A helical surface that mixes acidic side chains with nonpolar patches poses a double problem: a binder must cover the greasy parts without stranding a charge away from water. Here that surface belongs to a BetI-type transcriptional repressor C-terminal domain-containing protein from Actinomycetes, and the binder is an antibody Fv.

Target sequence: MRGLTGRRAVDALQSLLEELLPIDEERRVETIVLLEFIVAARTKPVFRPVTEQMAGDMRQVVTDALRGLAVLEPREQTALLTAIIEGLSLDAVTPNGSLGVERLRRTLRAHIRSLLV

Starting design: VH: DVQLQESGPSLVKPSQTLSLTCSVTGDTKGSSRLSWIRKFPGNRLEYMGFVRILGSKYYNPSLKSRISITRDTSKNQYYLDLNSVTTEDTATYYCANKNFDYWGQGTLVTVSA VL: DIVLTQSPATLSVTPGNSVSLSCRASQSVFIFLHWYQQKSHESPRLLIKYASIPVSGIPSRFSGSGSGTDFTLSINSVETEDFGMYFCQQVLGRSRTFGGGTKLEIK

Residues are numbered sequentially along each chain, not by an antibody convention, and those of the binder are marked heavy or light. All structures and changes in binding described here are computed predictions, not experimental observations.

At the outset, heavy CDR-H2 covers a nonpolar patch around the target's Val50 and Met54, while light CDR-L1 lies near its Ala12 and Leu16. Basic residues from both chains pair with target carboxylates. Each mutant is made from, and compared with, the best design so far.

Light Phe32Trp greatly improves predicted binding. The phenylalanine in this CDR-L1 position rests against target Leu16. The indole keeps that contact, extends to Leu13, Asp64 and Gly68, and hydrogen-bonds to Asp64. A larger ring with a polar NH plausibly suits a nonpolar surface edged by polar groups. The mutation is carried forward.

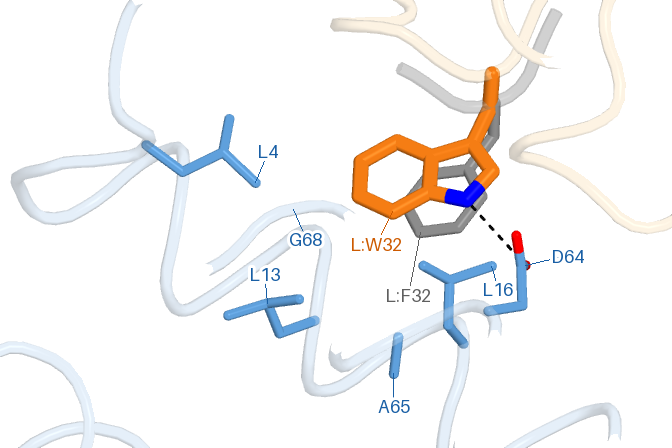
Light Phe32Trp, with the old side chain in gray, the new in orange, and target residues including Leu13, Leu16, Asp64 and Gly68 in blue. Each close-up shows one of several predicted models, with close polar atoms joined by dashes; the text follows the consensus of the predictions, so the two can differ.

Heavy Leu54Ile is predicted to bind more weakly. Leucine spreads across target Glu30, Val33, Leu34, Val50 and Met54, whereas isoleucine, branched nearer the backbone, meets Phe37 and Met54. The pose shifts, and heavy Arg33 and Arg52 lose their salt bridges to target Asp57, so the cost may lie in the rearrangement. Leucine stays for now.

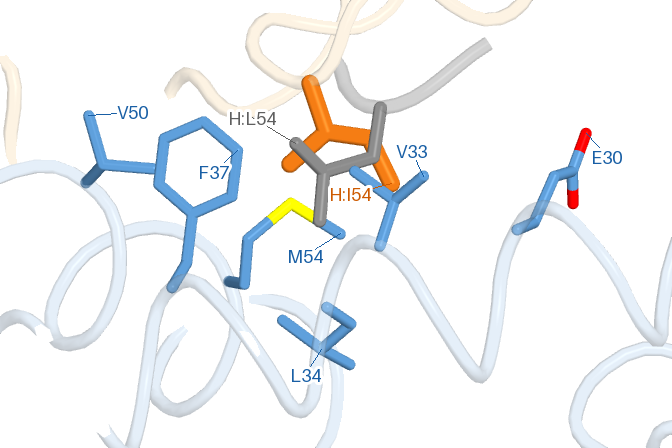
Heavy Leu54Ile beside target Glu30, Val33, Leu34, Phe37, Val50 and Met54.

With light Ile53Leu, predicted affinity decreases sharply. Isoleucine in CDR-L2 only grazes target Arg67, while leucine lies against both Arg67 and Asp64. Light Lys49 gains a salt bridge to Asp64, but light Tyr50 loses its hydrogen bond there and heavy Arg33 parts from target Asp57. These exchanges do not readily explain so large a drop, and the mutant is set aside.

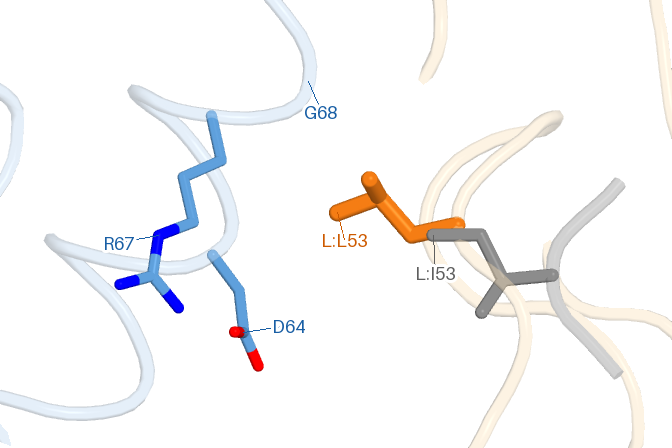
Light Ile53Leu near target Asp64, Arg67 and Gly68.

Light Phe30Glu is expected to hurt substantially. The ring covers target Leu4, Arg8, Ala9 and Ala12, but glutamate reaches only Ala12. A carboxylate is probably a poor replacement on this largely nonpolar stretch, and phenylalanine is retained.

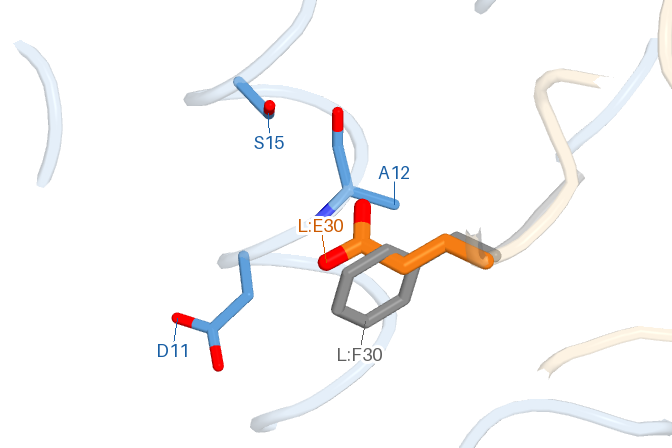
Light Phe30Glu near target Asp11, Ala12 and Ser15, with the old binder laid onto the new pose.

For heavy Lys57Asn + Lys98Trp, predicted binding is reduced. Heavy position 57 loses its backbone hydrogen bond to target Glu26. In CDR-H3, a lysine lying against target Asp57 becomes a tryptophan that merely brushes Asp57 and Val61. Either change could be responsible, as could the loss of positive charge near an acidic surface. Both lysines stay.

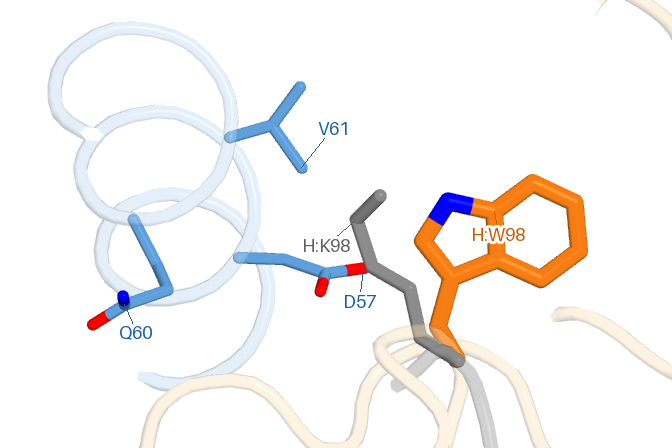
Heavy Lys98Trp near target Asp57, Gln60 and Val61.

Heavy Arg33Gln increases predicted affinity. This CDR-H1 arginine forms salt bridges with target Glu19 and Asp57, while glutamine makes no lasting contact. The pose shifts, however: the backbone of heavy Gly30 and Ser32 now hydrogen-bonds to Asp57, and heavy Leu54 reaches target Phe37. The smaller residue may let the loop settle into a fit worth more than the lost ion pairs. It is carried forward.

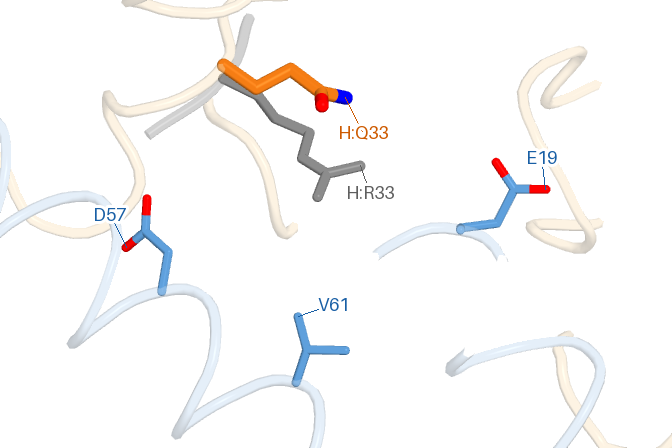
Heavy Arg33Gln with target Glu19, Asp57 and Val61.

Light Ile31Met leaves predicted binding essentially unchanged. Both side chains touch target Leu4 and Leu69, and methionine trades Gly68 for Ala12. One nonpolar residue apparently serves as well as the other, and isoleucine remains.

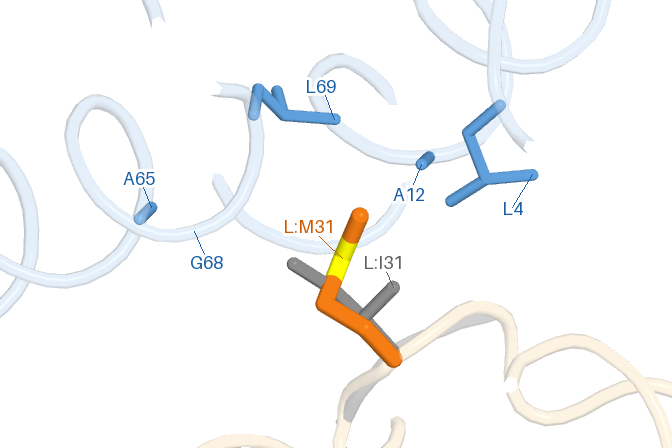
Light Ile31Met among target Leu4, Ala12, Gly68 and Leu69.

Heavy Ser31Lys is expected to hurt. Serine sits at the fringe of target Gln53 and Asp57. Lysine makes a backbone hydrogen bond to Gln53 but no salt bridge, and neighboring heavy Gly30 loses its bond to Asp57. The long side chain may disturb the loop's fit, and it is not kept.

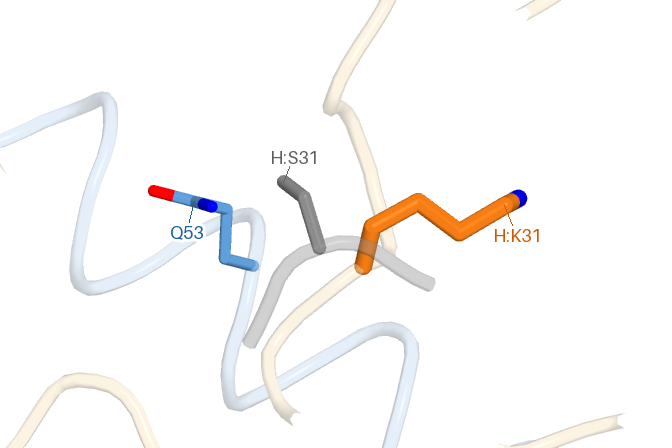
Heavy Ser31Lys beside target Gln53.

Heavy Leu54Ile + light Ile53Leu is predicted to bind more tightly. Heavy Ile54 holds target Glu30, Phe37 and Met54 while giving up Val33, Leu34 and Val50. Light Leu53 keeps target Asp64 and Arg67 but leaves Gly68. Heavy Ser31 also gains a backbone hydrogen bond to target Asp57. Each mutation was unfavorable alone while heavy Arg33 was present, so the gain may depend on their pairing, on the shifted pose, or on both. The two are carried forward together.

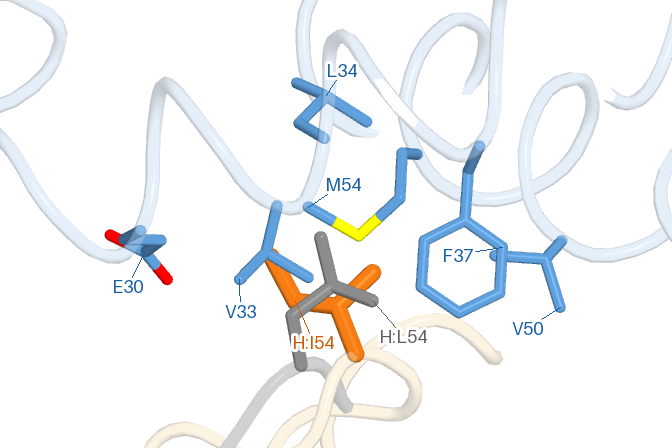
Heavy Leu54Ile against target Glu30, Phe37, Met54 and their neighbors.

Light Ile31Gln has no appreciable effect on predicted affinity. Glutamine keeps target Leu69 but loses Leu4 and Gly68, which suggests that those contacts contribute little. The best design so far stands.

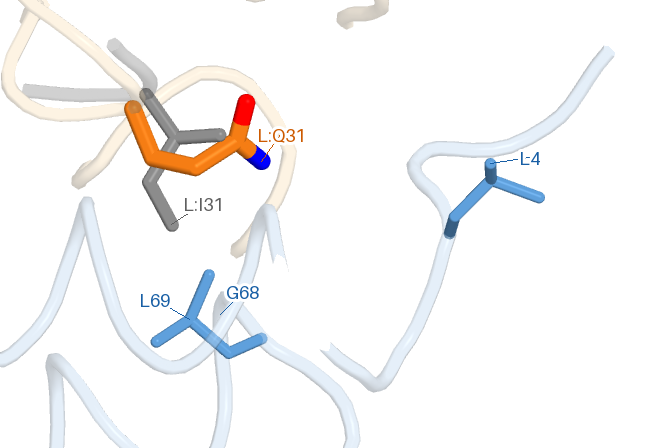
Light Ile31Gln near target Leu4, Gly68 and Leu69.

With heavy Ile54Leu + light Trp32Phe, predicted binding is greatly reduced. Leucine regains its broad coverage of the target patch, including Val33, Leu34 and Val50. Phenylalanine still meets target Ala12 and Leu16, but cannot make the indole's hydrogen bonds to Ser15 and the Ala12 backbone. The first mutant points to the loss of tryptophan as a likely cause, although this pair cannot isolate it. Neither reversal is kept.

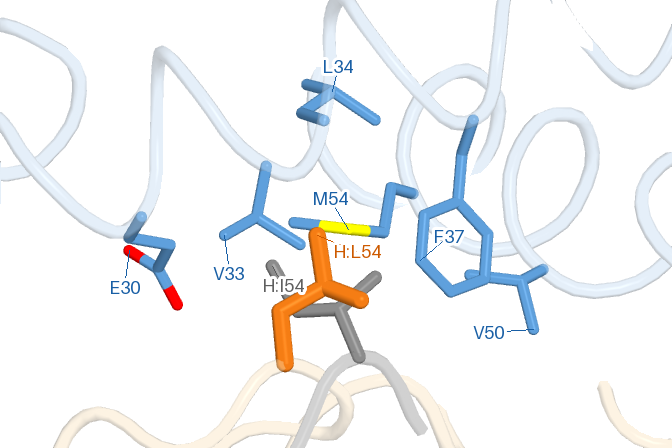
Heavy Ile54Leu with target Glu30, Val33, Leu34, Phe37, Val50 and Met54.

Heavy Ser56Thr + light Ile31Gln is predicted to bind about as well as the best design so far. Threonine loses the serine's hydrogen bond to target Glu30 but stays against it and adds Val33. Glutamine retains target Leu4 and Leu69, though not Gly68. These exchanges appear minor, and neither is adopted.

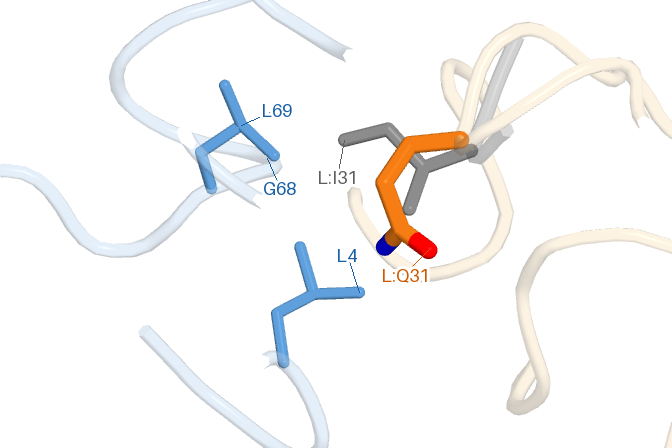
Light Ile31Gln beside target Leu4, Gly68 and Leu69.

Light Arg94Ile lowers predicted affinity. The CDR-L3 arginine forms salt bridges with target Glu26 and Glu30, while isoleucine finds no steady partner. Those ion pairs seem to outweigh any repulsion from nearby target Arg27, so arginine stays.

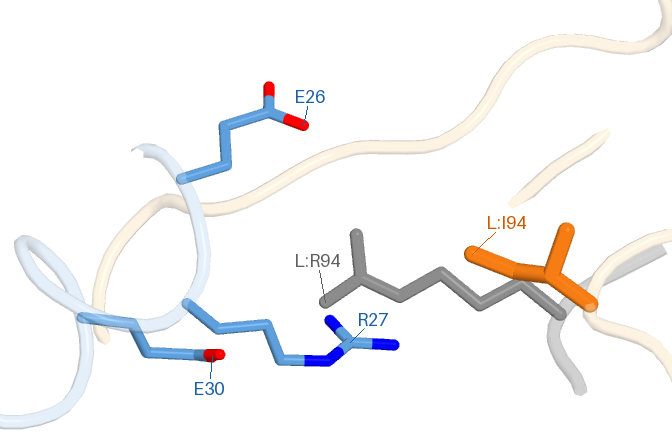
Light Arg94Ile near target Glu26, Arg27 and Glu30.

For heavy Ser56Thr alone, predicted binding is unchanged. This time threonine preserves the hydroxyl's hydrogen bond to target Glu30, while heavy Ile54 exchanges Glu30 for Val33 and Leu34. The extra methyl group seems merely tolerated, and serine remains.

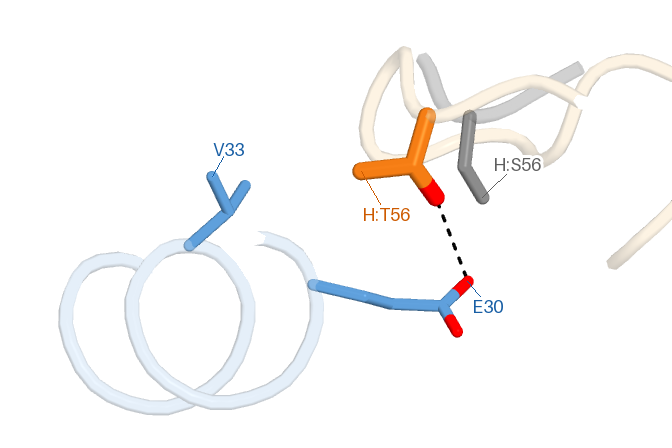
Heavy Ser56Thr with target Glu30 and Val33.

Heavy Gln33Arg is predicted to weaken binding. Glutamine just skims target Asp57, and the restored arginine recovers none of its former salt bridges. Heavy Ser31 also loses a hydrogen bond to target Gln53. In this pose arginine seems to add bulk and charge without a partner, so glutamine is kept.

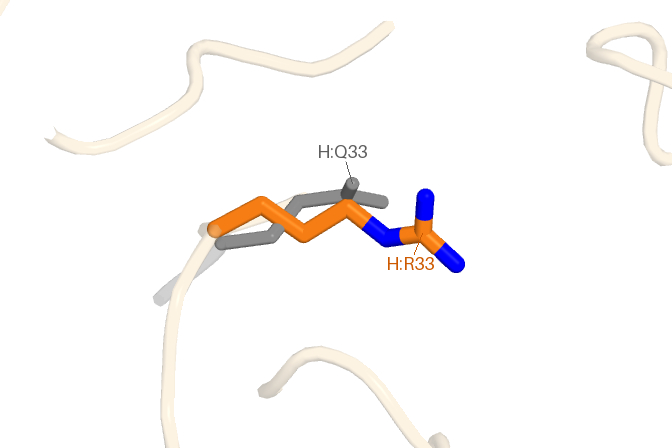
Heavy Gln33Arg, with no target residue close enough to be drawn.

Predicted affinity decreases with heavy Ser32Tyr. Serine nestles against target Gln53, Met54 and Asp57, hydrogen-bonding to Asp57 through both backbone and side chain. Tyrosine still touches Met54 and Asp57, but those bonds disappear, as do the backbone bonds from heavy Gly30 and Ser31. The ring is probably too large for this close approach and is not kept.

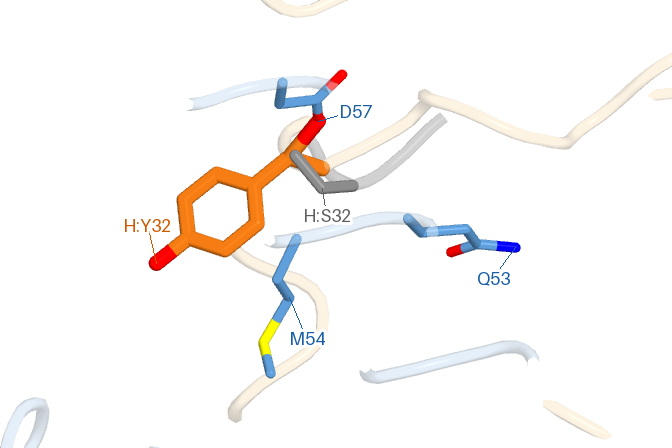
Heavy Ser32Tyr against target Gln53, Met54 and Asp57.

Heavy Asn99Tyr + light Phe30Ser is expected to hurt. Asparagine in CDR-H3 is only marginally in contact with target Gln60 and Val61, whereas tyrosine lies against both and hydrogen-bonds to Asp57. Serine keeps target Ala12 but loses the ring's contacts with Asp11 and Ser15. Losing the ring is a plausible cause, given light Phe30Glu, but the tyrosine's own effect is unknown. Both are set aside.

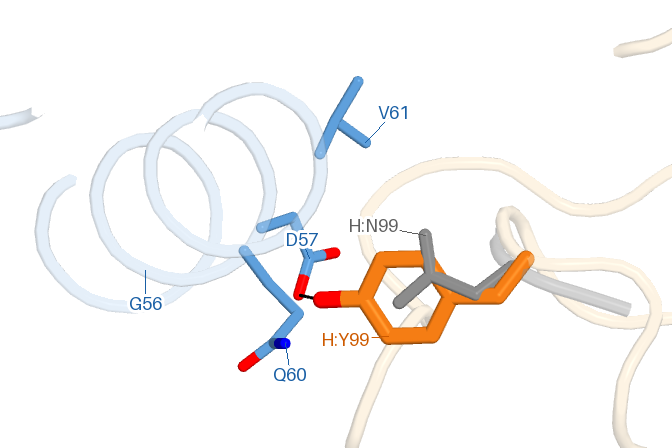
Heavy Asn99Tyr near target Asp57, Gln60 and Val61.

Heavy Ser56Asn makes little difference to predicted binding. The amide hydrogen-bonds to target Glu30 as the hydroxyl does, suggesting that various small polar residues can serve here. Serine stays.

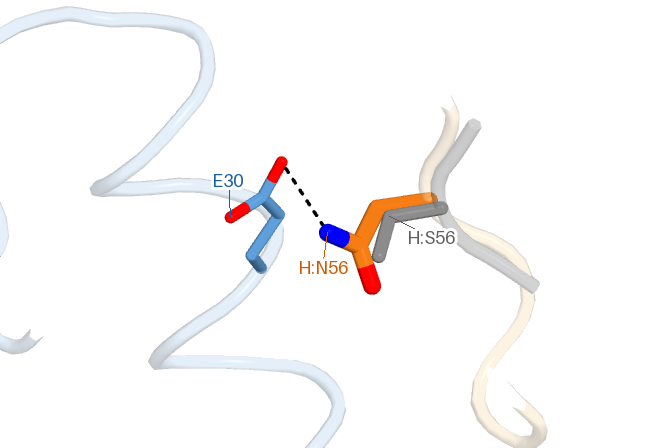
Heavy Ser56Asn beside target Glu30.

The best design overall carries heavy Arg33Gln + Leu54Ile and light Phe32Trp + Ile53Leu. It is predicted to bind far more tightly than the starting design, and its interface is modelled with confidence.

Final design: VH: DVQLQESGPSLVKPSQTLSLTCSVTGDTKGSSQLSWIRKFPGNRLEYMGFVRIIGSKYYNPSLKSRISITRDTSKNQYYLDLNSVTTEDTATYYCANKNFDYWGQGTLVTVSA VL: DIVLTQSPATLSVTPGNSVSLSCRASQSVFIWLHWYQQKSHESPRLLIKYASLPVSGIPSRFSGSGSGTDFTLSINSVETEDFGMYFCQQVLGRSRTFGGGTKLEIK

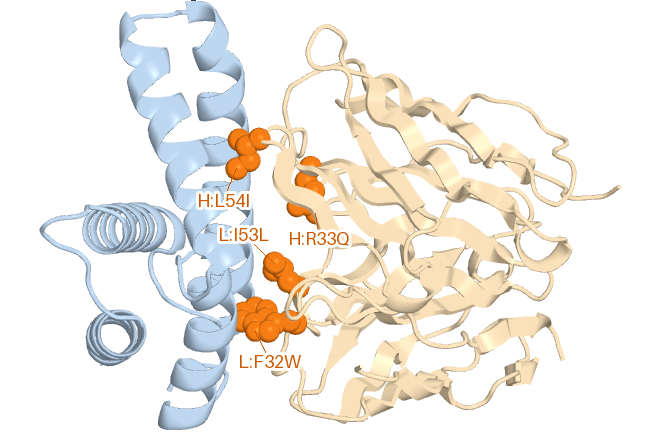
The whole final complex, with the target in pale blue, the binder in pale orange, and side chains that differ from the start as orange spheres.

For this target, the predictions favor aromatic residues in CDR-L1: tryptophan at light 32, covering target Ala12 and Leu16 while offering a hydrogen bond, and phenylalanine at light 30. They favor small residues at heavy 31 and 32, where the loop backbone engages target Asp57, and glutamine over arginine at heavy 33. Aliphatic residues at heavy 53 and 54 cover the patch around target Met54, although isoleucine at heavy 54 and leucine at light 53 are favored only as a pair, tested alongside heavy Gln33. Positive charge fits where it finds a carboxylate, as light Arg94 does with target Glu26 and Glu30. Light 31 accepts isoleucine, methionine or glutamine, and heavy 56 accepts serine, threonine or asparagine.

The predictions argue against an acid at light 30, bulk at heavy 31 or 32, and a nonpolar replacement for light Arg94. They also caution against judging a mutation by its own contacts alone, since giving up a salt bridge can accompany a better modelled fit across the interface.